A binder to this site on a bacterial nucleotidyltransferase domain protein faces a mixed surface. Helices and loops rich in charged side chains surround a β-strand, so the binder must cover nonpolar patches without leaving charges or backbone groups unpaired. Nothing was tested at the bench: all structures and binding effects here are a model's predictions.

Target: MDKTGILLSGIGKVLDSHGNIEFAYLFGSYADGNAFPASDIDIAVYLSSGPAGLNDELVLHTMLSRELKCNNVDLIMINNTRNIILLEDIIKNGKVIYDKNSPLREQFELKVFHSAIDFKFQRKVFAGR

Starting nanobody: EVQLVESGGGTVQPGGSLRLSCEVSGTGFNIHMMGWDRQAPGKQRELVATISNFGRPHYADSVKGRFAISRDKDKNTVYLEMNNLKPEDTAVYYCDVRVYRDDEVGLTRSWGQGTQVTVSS

Predicted starting complex, target first:
Amino acid sequence: MDKTGILLSGIGKVLDSHGNIEFAYLFGSYADGNAFPASDIDIAVYLSSGPAGLNDELVLHTMLSRELKCNNVDLIMINNTRNIILLEDIIKNGKVIYDKNSPLREQFELKVFHSAIDFKFQRKVFAGR
Amino acid sequence: EVQLVESGGGTVQPGGSLRLSCEVSGTGFNIHMMGWDRQAPGKQRELVATISNFGRPHYADSVKGRFAISRDKDKNTVYLEMNNLKPEDTAVYYCDVRVYRDDEVGLTRSWGQGTQVTVSS
């Protein structure tokens, strides 16, 4: 197991001990296998409880930074994300790294794909601009 | 390759008990999380219980206090003790595991064919 396996174990430990994470993705360079030591560690998480507040993000970011002993963690709380194209990219090109509630994750992914199709269709209708 | 062997389903009366088990075997992976989902007719599949490789259990609200999940790390086997069963627990129960493969970054999910649990008088 390489250094990536150690990273994933550390992330999983934090997310599991937090208790309110349903699932999470790694995306960006670490997911693509193109990471260097200075690369951002891009993590997207879905919380059990309703919309994530700013304090939720800060607490989790601190927990991850402490466990991983680094300050290059880039955290997205996908409960609140309005950027449907970004969400689609995370789901399509990222890797699932924590998966406590697979049925919920699958339902979320279907909802995002449906919304992305609708968004792209609406954009095409107006793209004559 | 991940192989799953499920057992323990059946028909019981309300208030009865059942024990499900799922043995995970194969090579080239490390277990991240094991658990059980269920799907009742006409409903979406839902989480029942999971147990992490750190031993932390998690339960759906509908089964808390009645179901207990446990694992035997030596045998890579997960158990679900289902007590005080109710008609609404009637469903197909799926063993559902998440693993890291040696040559992959992300989790791979494997699940069984399912086992029927029926609660009726």

Residues are numbered sequentially along each chain, not by an antibody scheme.

## Variant 1: V105I

In the binder's CDR3, Val105 lay against target Leu8 and Lys95. V105I was predicted to bind more tightly and became the current lead. Isoleucine kept both partners, and the backbone of binder Arg45 gained a hydrogen bond to target Gln107. The extra carbon probably filled the nonpolar patch better.

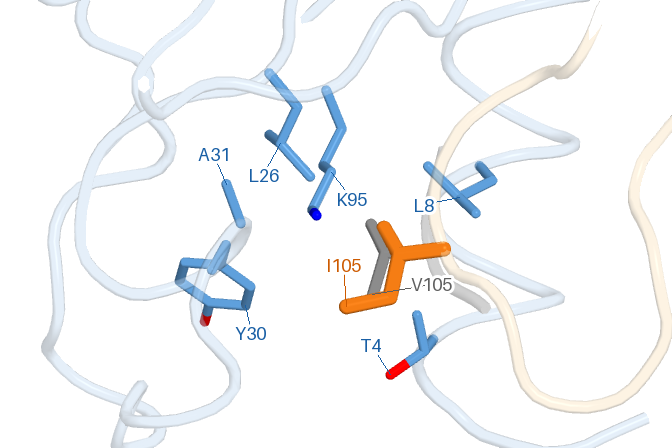
V105I near target Leu8 and Lys95, with the old side chain gray, the new one orange and target residues blue. Here and below, any dashes link polar atoms that lie close in one sampled model; the description keeps to bonds found in a majority of the models.

## Variant 2: M33I

Met33, in CDR1, rested on target Tyr98 and Lys100. M33I was predicted to destabilize the complex greatly. Isoleucine reached the same residues, but binder Tyr100 lost its hydrogen bond to the backbone of target Ile97. Branching near the backbone may have fitted poorly where flexible methionine could adapt.

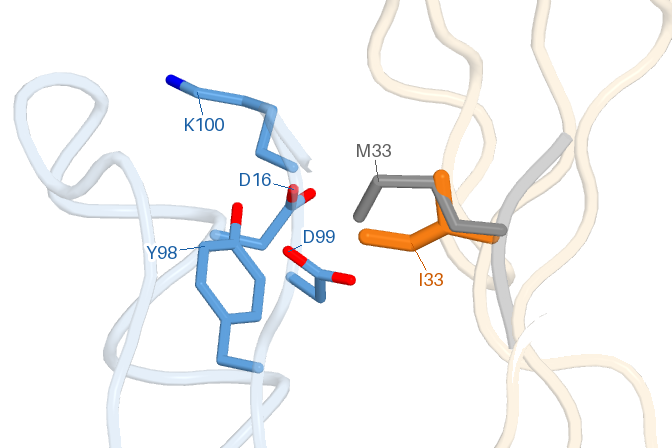
M33I beside target Tyr98, Asp99 and Lys100.

## Variant 3: M33F

M33F placed an aromatic ring over the same target pair, Tyr98 and Lys100. The model favored binding by this variant, and it became the current lead. Phe33 also reached target Asp99, which now formed a salt bridge with binder Arg98. A flat ring plausibly suited the tyrosine and the lysine's hydrocarbon stem.

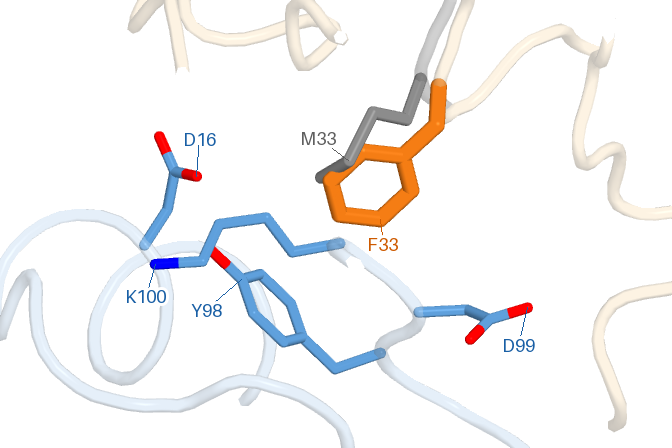
M33F with target Tyr98, Asp99 and Lys100.

## Variant 4: L107F

Leu107, in CDR3, lay along target Val96, Ile97 and Tyr98, with a backbone-to-backbone hydrogen bond to Val96. L107F was predicted to bind much more weakly. That bond disappeared, the ring touched target Asp99 instead of Tyr98, and binder Tyr100 lost its hold on target Leu8 and Ile97. The bulkier side chain probably pushed CDR3 off the strand edge.

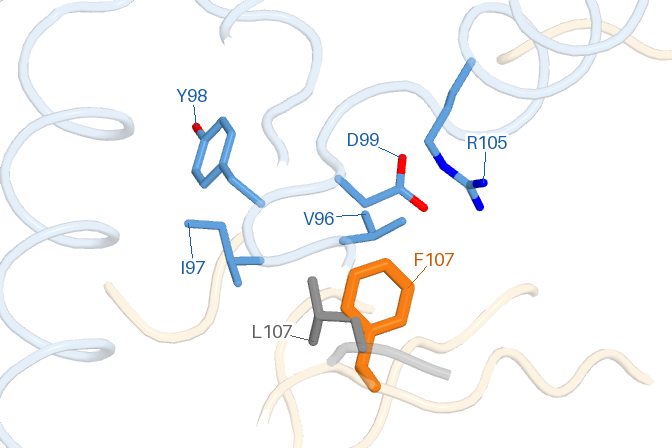
L107F along target Val96 to Asp99.

## Variant 5: P57I/D103G

Neither Pro57 in CDR2 nor Asp103 in CDR3 touched the target consistently. P57I/D103G was predicted to stabilize the complex, and both mutations joined the current lead. The new residues made no lasting contact either, although binder Ile105 now reached target Thr4. Altered loop flexibility may have helped, but neither mutation can be credited alone.

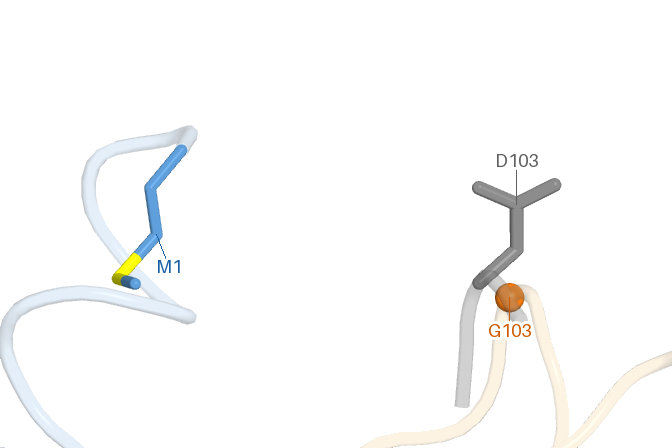
D103G, shown with target Met1.

## Variant 6: L107I

L107I exchanged the leucine lying on target Val96, Ile97 and Tyr98 for its isomer. By the model, this variant was less likely to bind. The local contacts survived, backbone bond included, and binder His32 gained contacts with target Tyr98 and Asp99. However, binder Arg98 lost its salt bridge, while binder Tyr100 and Ile105 left target Leu8 and Thr4, respectively. Moving the branch point apparently shifted the loop.

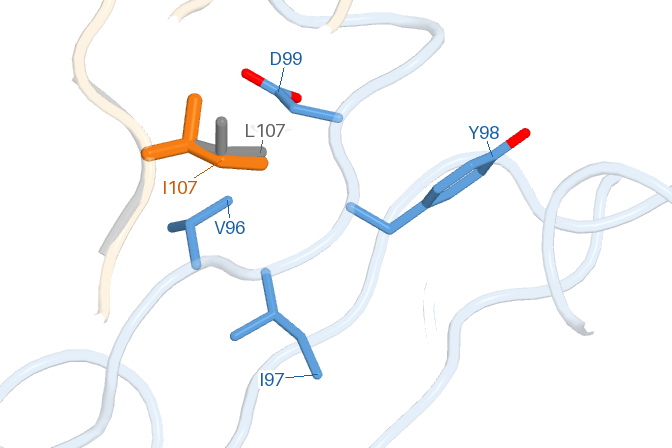
L107I along target Val96 to Asp99.

## Variant 7: F54L

Phe54, in CDR2, covered Gly12, Lys13 and Asp16 on a target helix. With F54L, binding became far less likely in the model, which found no reliable arrangement for the complex. Glycine leaves a shallow hollow on a helix, and a ring may cover it better than leucine can.

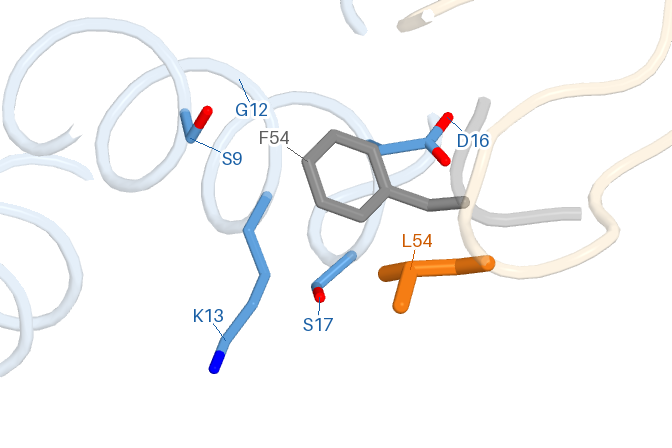
F54L near target Gly12, Lys13 and Asp16.

## Variant 8: R98S

Arg98, in CDR3, formed a salt bridge with target Asp99 and hydrogen bonds to Ser102 and the backbone of Asp99 and Lys100. R98S was predicted to bind more weakly. Serine only grazed Asp99, and binder Arg109 now sat near the like charge of target Arg105. Serine was presumably too short to maintain the polar network.

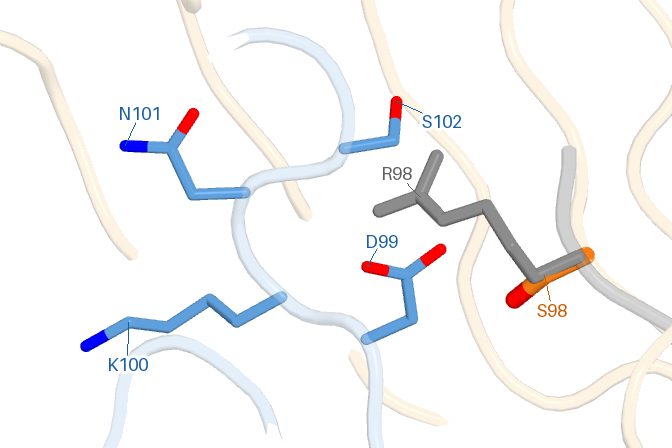
R98S facing target Asp99 to Ser102.

## Variant 9: F54K

F54K replaced the ring over target Gly12, Lys13 and Asp16 with a flexible, positive side chain. Predicted binding was far weaker, and the model could not place the nanobody with confidence. Lysine might have paired with Asp16, but it would also have neighbored Lys13. Like leucine, it lacked the broad face that this patch seemed to prefer.

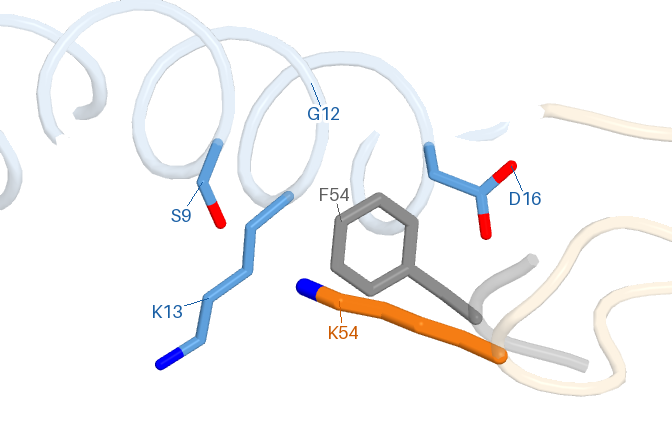
F54K laid onto the earlier design's pose, near target Gly12, Lys13 and Asp16.

## Variant 10: G106Y

Gly106, in CDR3, only brushed target Lys95 and Val96. G106Y was predicted to destabilize the complex severely. Tyrosine settled against Lys95, and the contacts do not explain the penalty. Perhaps the loop needed a backbone conformation that glycine adopts easily.

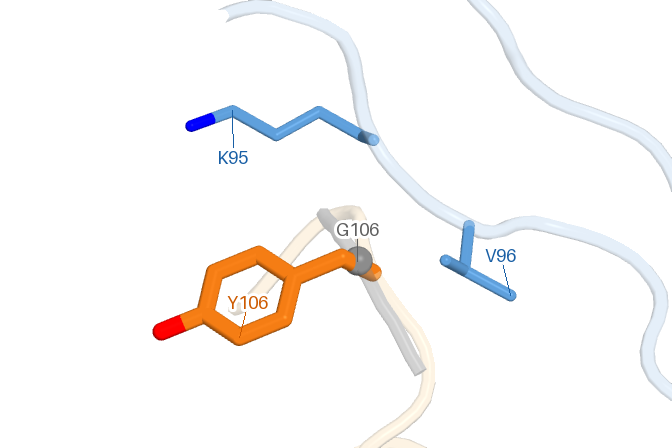
G106Y beside target Lys95 and Val96.

## Variant 11: F33L

The binder's Phe33 spanned target Tyr98, Asp99 and Lys100. F33L was much less likely to bind, by the model, and yielded no trustworthy binding geometry. Together with isoleucine, this suggested that branched aliphatic side chains fitted here less well than methionine or a flat ring.

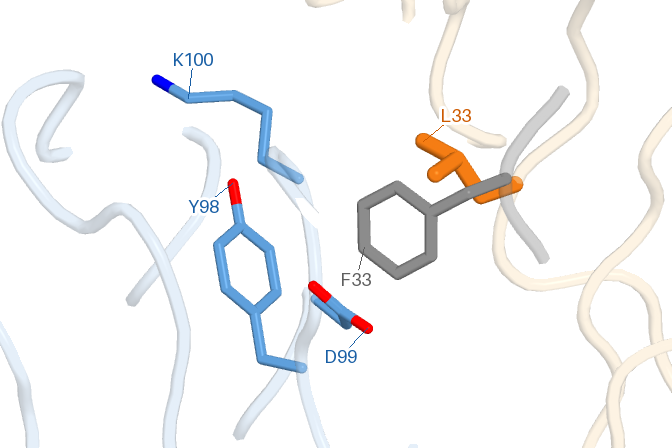
F33L with target Tyr98, Asp99 and Lys100.

## Variant 12: R98K/Y100F

In CDR3, Arg98 engaged target Asp99, Lys100 and Ser102, while Tyr100 touched target Leu8 and hydrogen-bonded to the Ile97 backbone. Weaker binding was predicted for R98K/Y100F. Lysine kept hydrogen bonds to Ser102 and the Asp99 backbone but lost the salt bridge and the bond to Lys100. Phenylalanine touched Leu8 and Ile97 but had no hydroxyl to donate. Either mutation, or both, could have caused the decline.

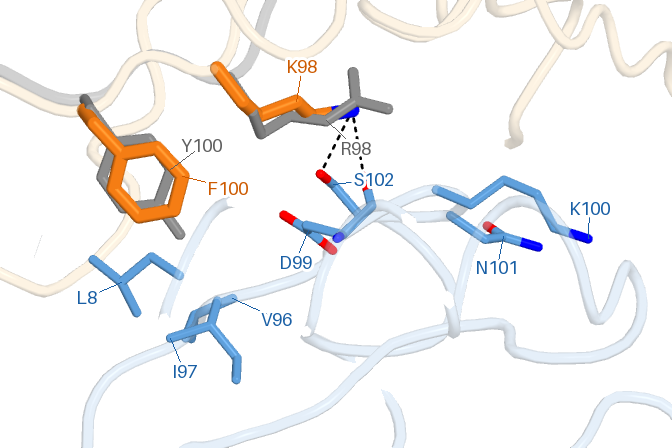
R98K/Y100F near target Leu8, Ile97, Asp99, Lys100 and Ser102.

## Variant 13: R98Y

R98Y put a neutral ring in place of the arginine linking target Asp99, Lys100 and Ser102. The predicted complex was strongly destabilized, with no dependable docking arrangement. Tyrosine probably crowded this loop while lacking arginine's charge and spread of hydrogen-bond donors.

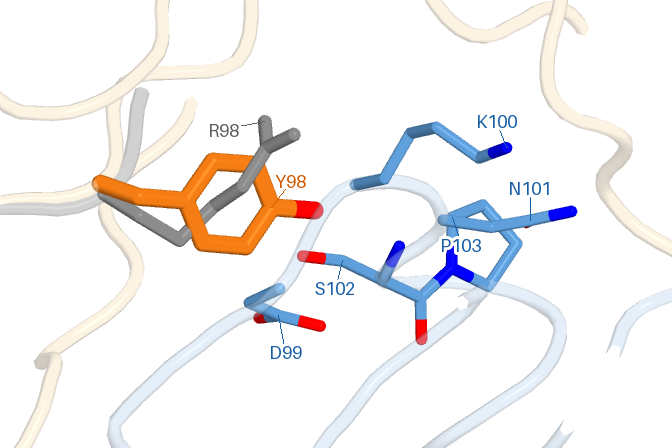
R98Y laid onto the earlier design's pose, facing target Asp99 to Pro103.

## Variant 14: F33Q/D96Y

Binder Phe33 covered target Tyr98 to Lys100, whereas Asp96, in CDR3, barely reached target Ser102 and Pro103. F33Q/D96Y was predicted to bind far more weakly, and its placement was uncertain. Losing the ring was a plausible cause, given F33L, but the added bulk at binder position 96 could also have contributed.

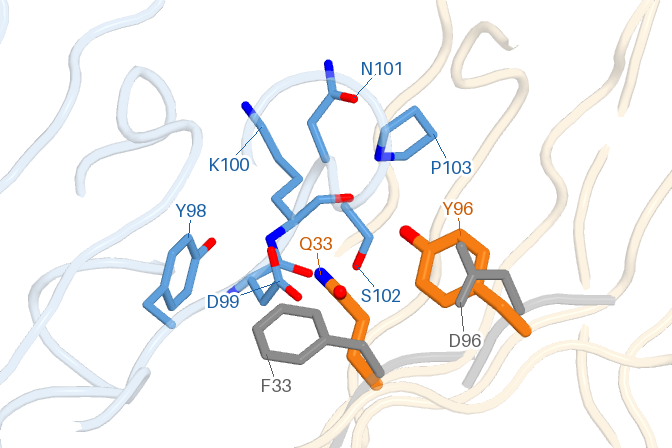
F33Q/D96Y laid onto the earlier design's pose, near target Tyr98 to Pro103.

## Variant 15: T50H

Thr50, in CDR2, sat against target Lys100 and hydrogen-bonded to its backbone. The model judged T50H much less likely to bind and gave no convincing complex. Histidine was probably too large to make the same close approach.

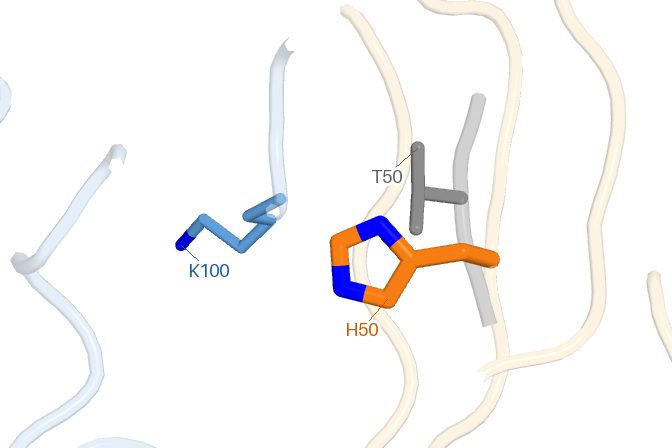
T50H beside target Lys100.

## What the target wants

The best design was variant 5, carrying M33F/P57I/D103G/V105I. It was predicted to bind much more tightly than the starting nanobody, with a confidently modelled interface.

Final sequence: EVQLVESGGGTVQPGGSLRLSCEVSGTGFNIHFMGWDRQAPGKQRELVATISNFGRIHYADSVKGRFAISRDKDKNTVYLEMNNLKPEDTAVYYCDVRVYRDGEIGLTRSWGQGTQVTVSS

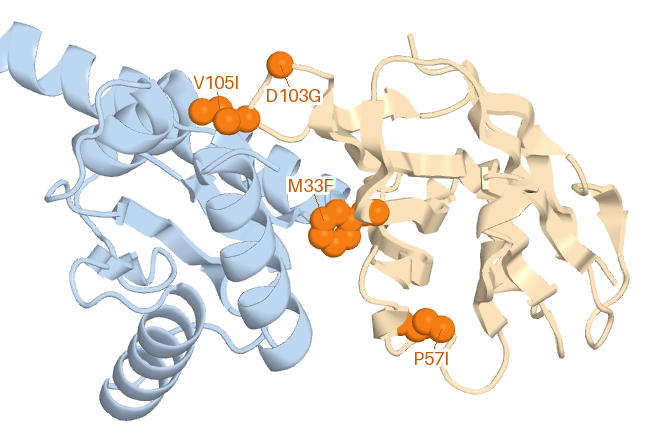
The final complex, with the target pale blue, the binder pale orange and side chains that differ from the start as orange spheres.

The predictions favored phenylalanine at binder position 33, over target Tyr98 to Lys100, and at binder position 54, over the helix around target Gly12. In CDR3, they favored Ile105 against target Thr4, Leu8 and Lys95, followed by Gly106, then Leu107 with its backbone paired to target Val96. The target's Asp99 to Ser102 stretch suited the long, positive binder Arg98 and the small hydroxyl-bearing binder Thr50. Binder Tyr100 and the salt bridge from binder Arg109 to target Glu106 also contributed contacts, though neither was varied alone.

The predictions argued against branched aliphatic residues at binder position 33, giving up the ring at 54 or the arginine at 98, adding bulk at 50 or 106, and reshaping the leucine at 107.